# Mutating a minibinder against a 3-hydroxyisobutyrate dehydrogenase-like protein

The target is a 3-hydroxyisobutyrate dehydrogenase-like NAD-binding domain-containing protein from leotiomyceta.

Target sequence: MGRKILRVGPEPYQVLLLKTTSNFLMAGLMELVAEAHVLAEKTGLGSAPLEELLKENFGPVIYTDSIRMTTGVYAPPIGEKPWSEVGLAIKDVGHDVEMAEQCGCSLPAGELALRHLKQAKLWGDKEGRSLDSTSVYGIVREEAGLDFETDLVKEKCRSRKD

Starting binder sequence: SNERVSPEFLQEILEELERMMDEMGVPSQGKEVFLAIVERAKTSDDLEEAIEIGASETIENEEYAEEILRVLLAKVRRNAAAN

In silico complex, binder last:
Amino acid sequence: MGRKILRVGPEPYQVLLLKTTSNFLMAGLMELVAEAHVLAEKTGLGSAPLEELLKENFGPVIYTDSIRMTTGVYAPPIGEKPWSEVGLAIKDVGHDVEMAEQCGCSLPAGELALRHLKQAKLWGDKEGRSLDSTSVYGIVREEAGLDFETDLVKEKCRSRKD
Amino acid sequence: SNERVSPEFLQEILEELERMMDEMGVPSQGKEVFLAIVERAKTSDDLEEAIEIGASETIENEEYAEEILRVLLAKVRRNAAAN
Repeated sequence: MGRKILRVGPEPYQVLLLKTTSNFLMAGLMELVAEAHVLAEKTGLGSAPLEELLKENFGPVIYTDSIRMTTGVYAPPIGEKPWSEVGLAIKDVGHDVEMAEQCGCSLPAGELALRHLKQAKLWGDKEGRSLDSTSVYGIVREEAGLDFETDLVKEKCRSRKD
Repeated sequence: SNERVSPEFLQEILEELERMMDEMGVPSQGKEVFLAIVERAKTSDDLEEAIEIGASETIENEEYAEEILRVLLAKVRRNAAAN
């Protein structure tokens, strides 16, 4: 790796590789935030104190992932479009896992996130709903014996505006 | 050293933010996230940080994000200076 490559910026293929790697990292962060919220619920800590900690100590990306989960943005009511449709995340993370395999490495965290994204897509398809990429939260909830939908999401679905 | 934001001023900021996002065509889920981030602020410093986080994380159009920051941070800073 030459010093002049670093000084003139990345080649086009390096830009693509960086974006691809970022997509994997985003999905892994969503998985971790989802698991943290489930742990907070199961231990009795609750989502609010955890989310405040995430804001103060983990930065805006993790905090925003948390907000997308705790406000119910992860699972919009039937007929509403998600901010970032889960299928797009499946495509992006699937590319990361495939690229890692071709390069001779593995992304166990990405494979876990990808499995949960696919399960969330399936859940949404069965319900006729288009879910957000943070809908991994619903799957992690179910794996812990909680409902896919939080009480807030259930209320939003009952109160849906016509 | 950080003064609490009055409920009335917070509501003013939330209403202006929502109006701006409506004019900009921000999708409803993005509006919900941004409003939720701002709604949680308790002090002027919290409110500035919330506006910065929301603009950076939820507004994809860079010019729109910059306009939101310019308008709302000016209001928050004027309010803090008046108290």

Every structure and binding outcome here is a computed prediction, with no affinity measurement behind it.

## 1. Q29R and T58P

The starting binder is the first reference for comparison. Its Q29 hydrogen-bonds to target E80 and rests against P82 and W83, while its T58 also meets W83. Together, the mutations are predicted to weaken binding greatly. R29 forms a salt bridge with E80, and P58 still touches W83. Proline may disturb the binder's third helix, but neither mutation is tested alone.

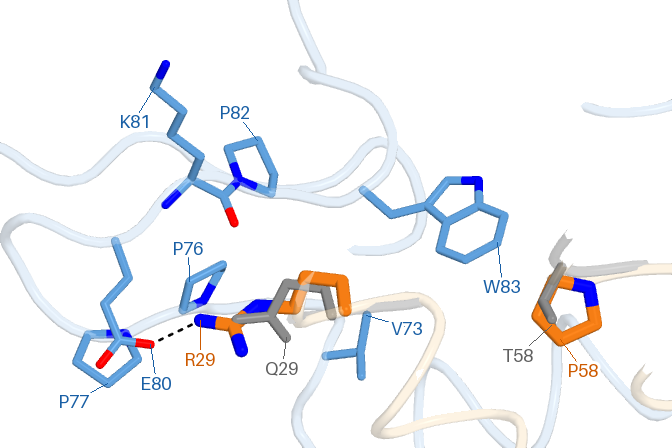
Q29R and T58P near target E80, P82 and W83, with old side chains gray, new ones orange and target residues blue. Throughout, dashed lines are the polar contacts of just the one model drawn; the text counts only contacts that most of the models share.

## 2. Y64D

Binder Y64, in helix 4, makes no lasting contact with the target. The predicted effect is strongly negative, and the mutant cannot be placed reliably on the target. Perhaps the aromatic ring supports the binder's own fold.

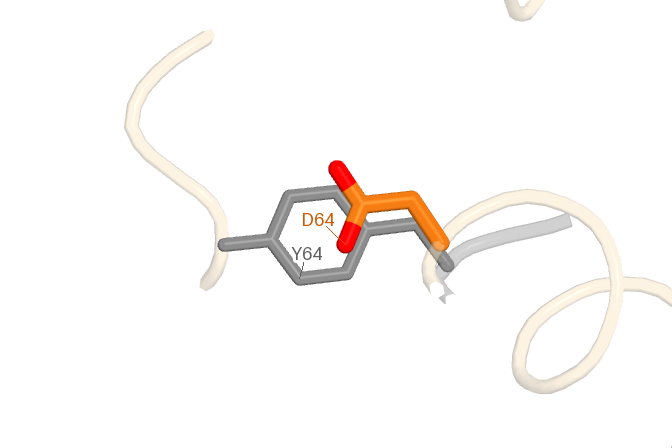
Y64D overlaid on the reference pose, with no target residue close enough to draw.

## 3. E57L

In helix 3, binder E57 lies against target P60, V61 and T64. Leucine is predicted to weaken binding sharply. It keeps P60 and T64 but misses V61, and binder I53 loses target Y63. A shorter, branched side chain may fit this patch poorly, despite being hydrophobic.

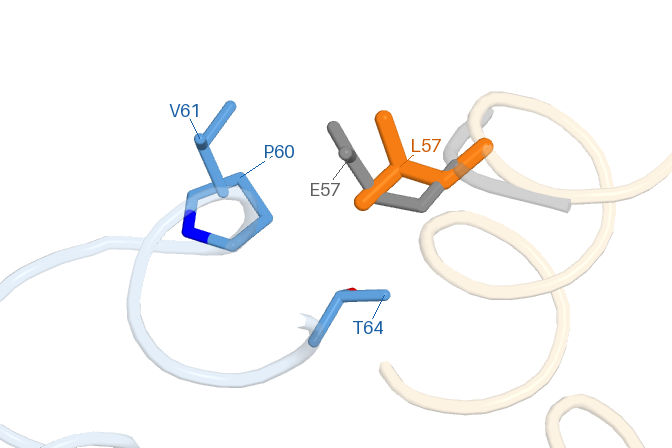
E57L beside target P60, V61 and T64.

## 4. S28K

Binder S28, in helix 2, has no steady partner on the target. Lysine is predicted to strengthen binding, and this mutant becomes the reference. K28 forms a salt bridge with E80 in a target loop, probably because it supplies both the reach and the positive charge that serine lacks.

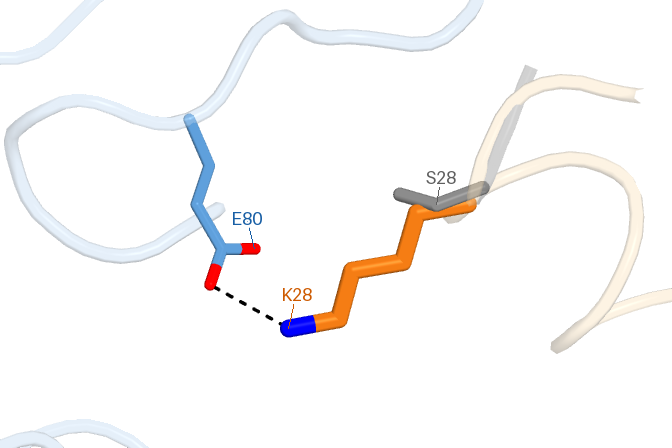
S28K beside target E80.

## 5. E32D

Binder E32 forms a salt bridge with target K156. Shortening it has a negative predicted effect. D32 only grazes target V73, the bridge disappears, and binder Q29 loses target P76. Aspartate keeps the charge but seems too short to pair with K156.

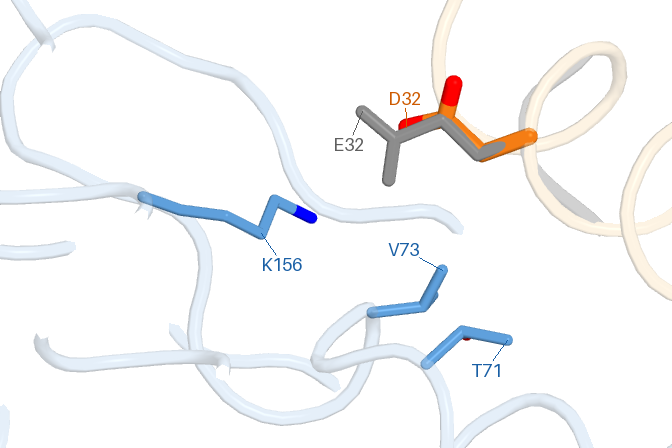
E32D near target T71, V73 and K156.

## 6. I37Q and T58F

Binder I37 sits against target Y63 and I67, and binder T58 against W83. Predicted binding is much weaker for this pair. Q37 loses Y63, F58 adds T64, and binder V33 and E57 both shed contacts. Either a polar group on a hydrophobic patch or crowding by the new ring could be responsible.

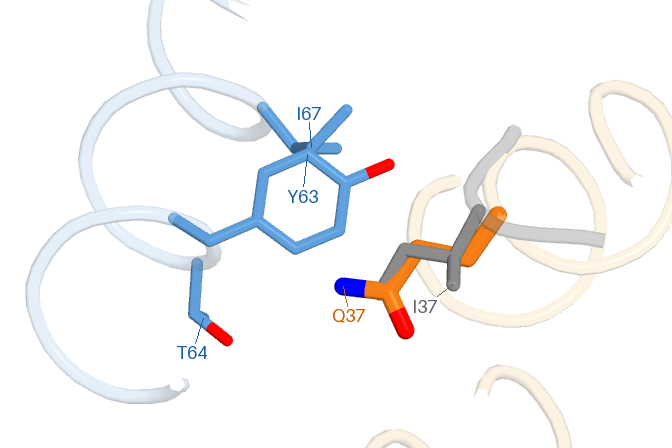
I37Q beside target Y63, T64 and I67.

## 7. I37M and E57M

Binder I37 covers target Y63 and I67, while binder E57 spans P60, V61 and T64. The predicted effect is positive, so both methionines enter the reference. They keep those contacts, and M37 adds T64. Flexible, unbranched chains may adapt well to this target helix, though the credit cannot be divided between them.

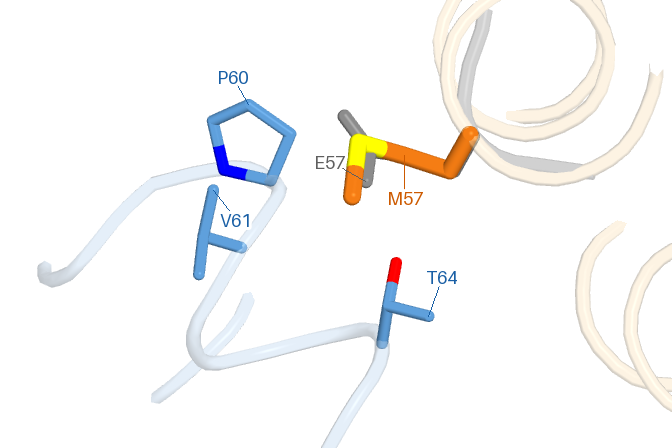
E57M beside target P60, V61 and T64.

## 8. V33Q and R40F

Binder V33 nestles among target I67, V73 and W83. Binder R40 touches I67 and forms a salt bridge with E51. Replacing both is predicted to weaken binding severely, and no dependable binding pose emerges. Making a hydrophobic contact polar, removing the arginine's charge, or both may be the cause.

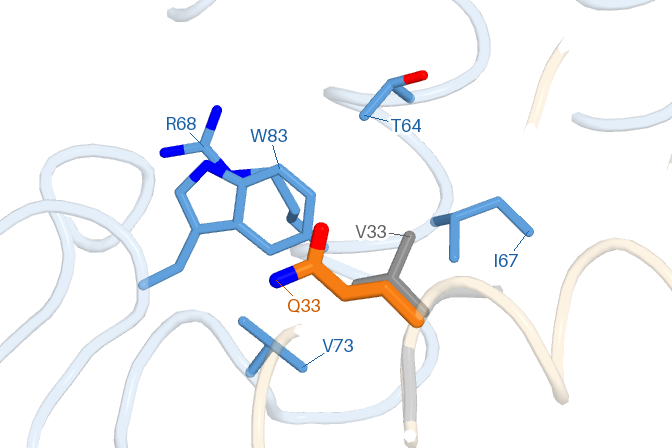
V33Q overlaid on the reference pose near target I67, V73 and W83.

## 9. G30Q

Binder G30, in helix 2, makes no stable target contact. This mutation is predicted to strengthen binding and is carried forward. Q30 leans on target W83, binder Q29 gains a hydrogen bond to the backbone of target K81, and binder V33 reaches target R68. Glutamine plausibly fills empty space, and may also steady the helix better than glycine.

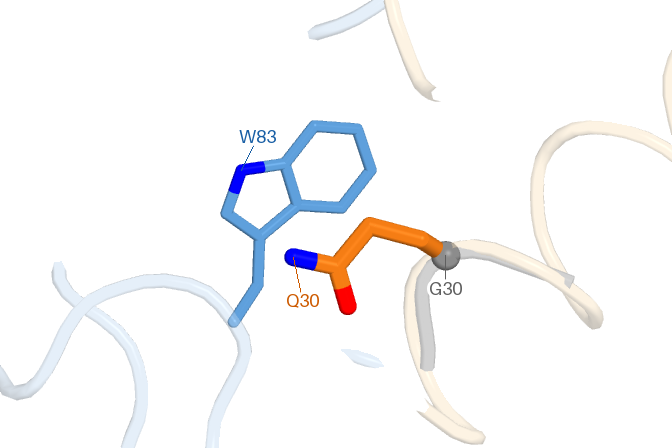
G30Q beside target W83.

## 10. V33N and M37Q

Binder V33 contacts target I67, R68, V73 and W83, and binder M37 contacts Y63, T64 and I67. The predicted effect is heavily negative, leaving the mutant's placement uncertain. Polar amides probably suit this largely hydrophobic surface poorly. That agrees with mutants 6 and 8, although each also combines mutations.

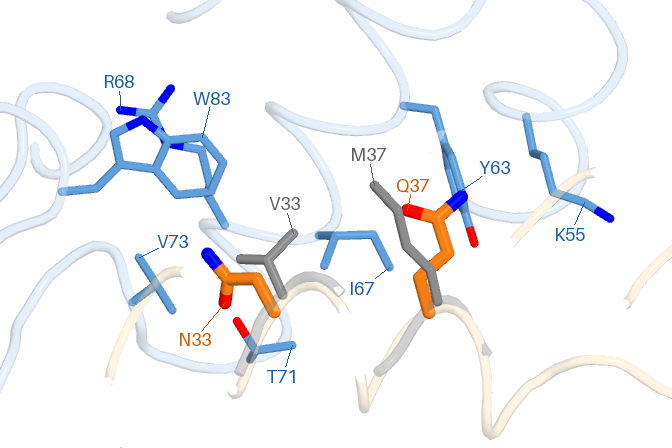
V33N and M37Q overlaid on the reference pose near target Y63, I67, V73 and W83.

## 11. K28R

Binder K28 pairs with target E80 and lies close to the positively charged R160. Arginine leaves predicted binding essentially unchanged, so lysine stays. R28 keeps both the salt bridge and the like-charged neighbor, suggesting that either long, basic side chain serves.

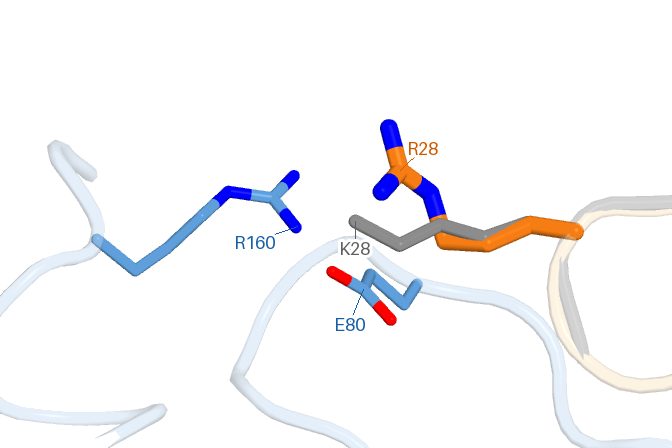
K28R near target E80 and R160.

## 12. E32D

In the current reference, binder E32 still bridges to target K156 but also sits near the acidic E80. This time the predicted effect is neutral, and E32 is retained. D32 merely brushes V73 and K156. Relief from repulsion by E80 may offset the lost bridge, which would explain the difference from mutant 5.

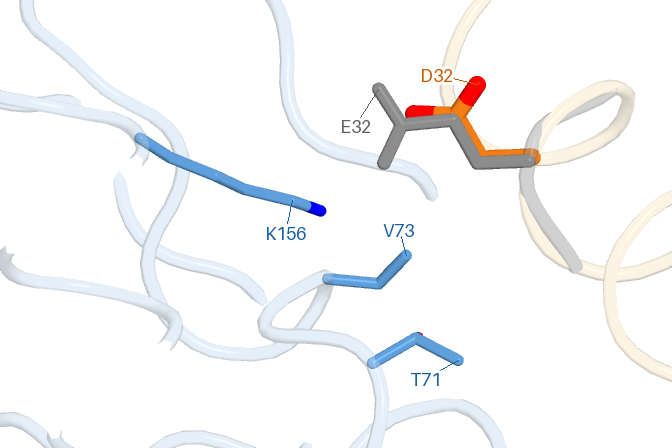
E32D near target T71, V73 and K156.

## 13. Q29L

Binder Q29 touches target V73, P76, P82 and W83, and hydrogen-bonds to E80 and the K81 backbone. Leucine is predicted to weaken binding. It retains V73, P76 and P82 but gives up W83 and the hydrogen bonds. This loop appears to need polar partners as well as packing.

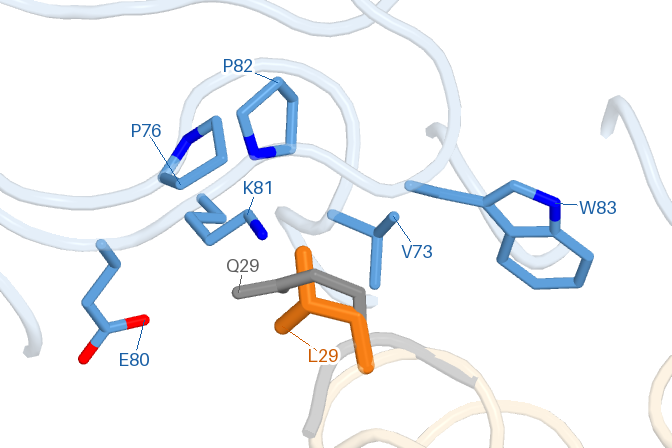
Q29L among target V73, P76, E80, K81, P82 and W83.

## 14. D46Y

Binder D46, in helix 3, lies near target E56, another acid. The predicted effect of tyrosine is negative. Y46 only skims target E52, K55 and E56. Removing a like charge would ordinarily help, so the contacts do not explain this loss.

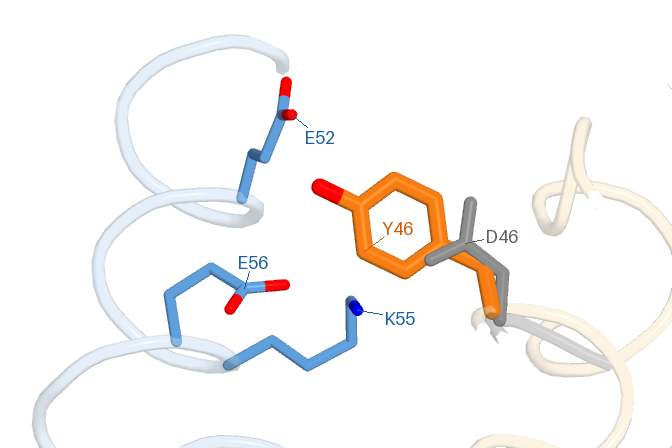
D46Y near target E52, K55 and E56.

## 15. Q30R

Binder Q30 rests on target W83. Predicted binding holds about level with arginine, and the reference keeps glutamine. R30 makes the same contact, so having a side chain that reaches the ring may matter more than its charge.

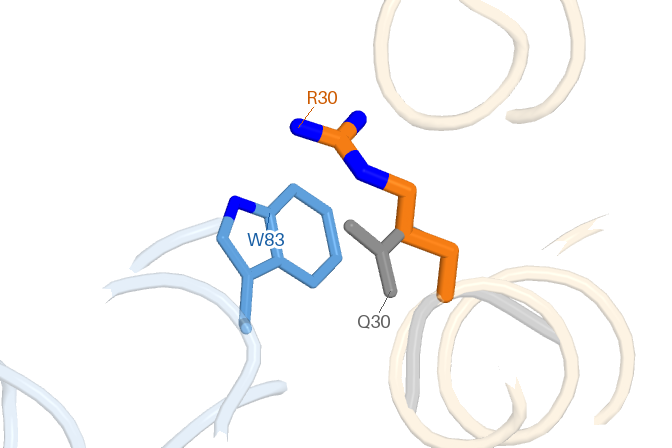
Q30R beside target W83.

## 16. A36Y

Binder A36, in helix 2, lightly touches target I67 and T71. The larger residue makes little predicted difference and is not adopted. Y36 presses against both and hydrogen-bonds to target E51, but binder V33 loses R68 and V73. The gains and losses may cancel.

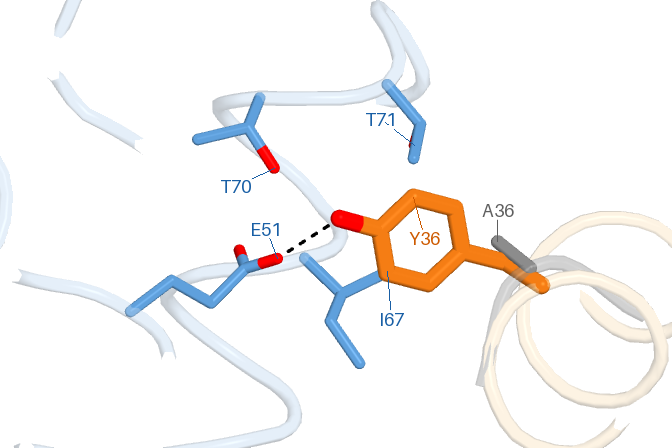
A36Y near target E51, I67, T70 and T71.

## 17. M37Y and M57F

Binder M37 and M57 together cover the target helix at P60, V61, Y63, T64 and I67. Two aromatic replacements are predicted to weaken binding greatly. Those contacts survive, Y37 hydrogen-bonds to T64, and F57 reaches target R3. However, binder Q29 loses its bond to the K81 backbone, and V33 loses R68. One or both rigid rings may shift the binder.

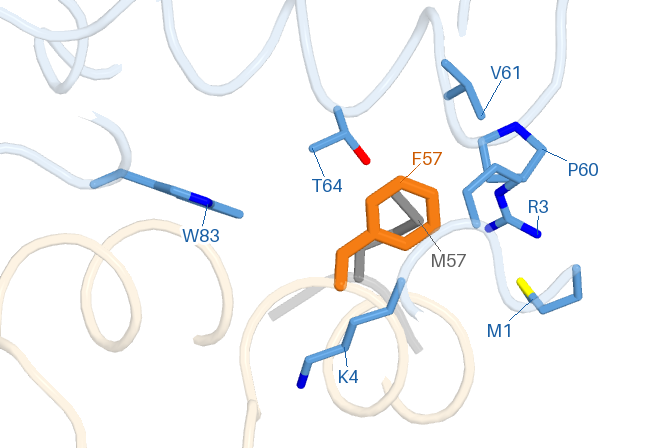
M57F near target R3, P60, V61 and T64.

## 18. M57Q

Binder M57 contacts target P60, V61 and T64. With glutamine, the predicted effect is negligible, and methionine stays. Q57 keeps the same partners. Alongside the leucine result, this suggests that length and flexibility count for more here than hydrophobicity.

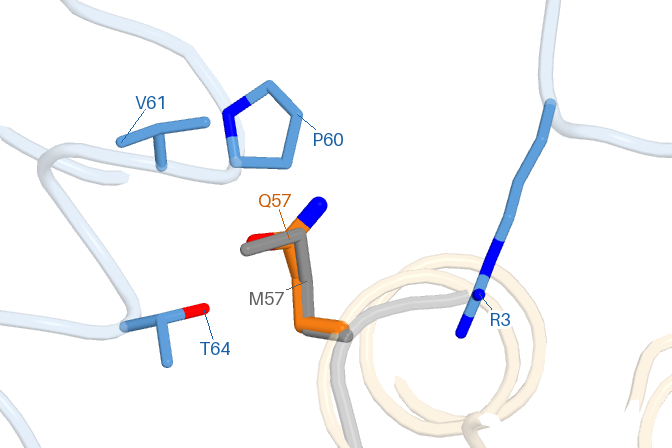
M57Q near target R3, P60, V61 and T64.

## The final design

The best design overall is mutant 9, which carries S28K, G30Q, I37M and E57M. It is predicted to bind far more strongly than the starting binder, with a confidently modelled interface.

Final binder sequence: SNERVSPEFLQEILEELERMMDEMGVPKQQKEVFLAMVERAKTSDDLEEAIEIGASMTIENEEYAEEILRVLLAKVRRNAAAN

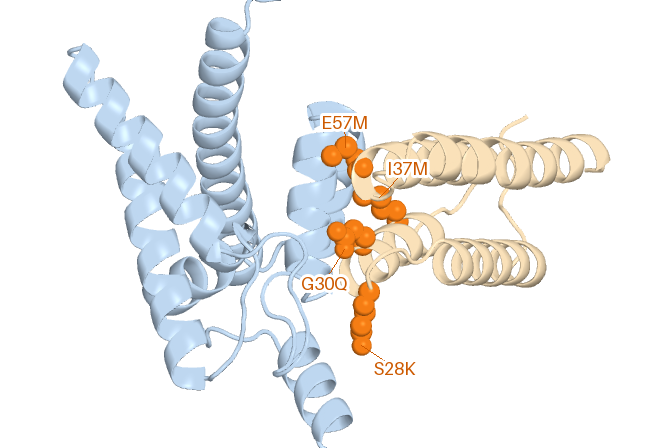
The final complex, with the target pale blue, the binder pale orange and side chains that differ from the start shown as orange spheres.

## What this target wants from a binder

Binder helices 2 and 3 carry the interface. Against the target loop from V73 to W83, the predictions favor lysine or arginine at binder position 28 to pair with E80, glutamine at 29 for hydrogen bonding, and glutamine or arginine at 30 to reach W83.

Along the target helix containing P60, Y63 and I67, they favor hydrophobic binder residues, with valine at 33 and methionine at 37, and a long, unbranched side chain such as methionine or glutamine at 57. The evidence for 33 and 37 comes only from paired mutations. Binder E32 and R40 add salt bridges to target K156 and E51, though the first appears dispensable in the final design.

The predictions argue against leucine at binder position 29 or 57, tyrosine at 46, and aspartate in place of Y64. Combinations that put amides at 33 or 37, proline or phenylalanine at 58, or aromatic rings at both 37 and 57 also fare poorly. Extra contacts are not enough on their own, particularly when they come at the expense of existing ones.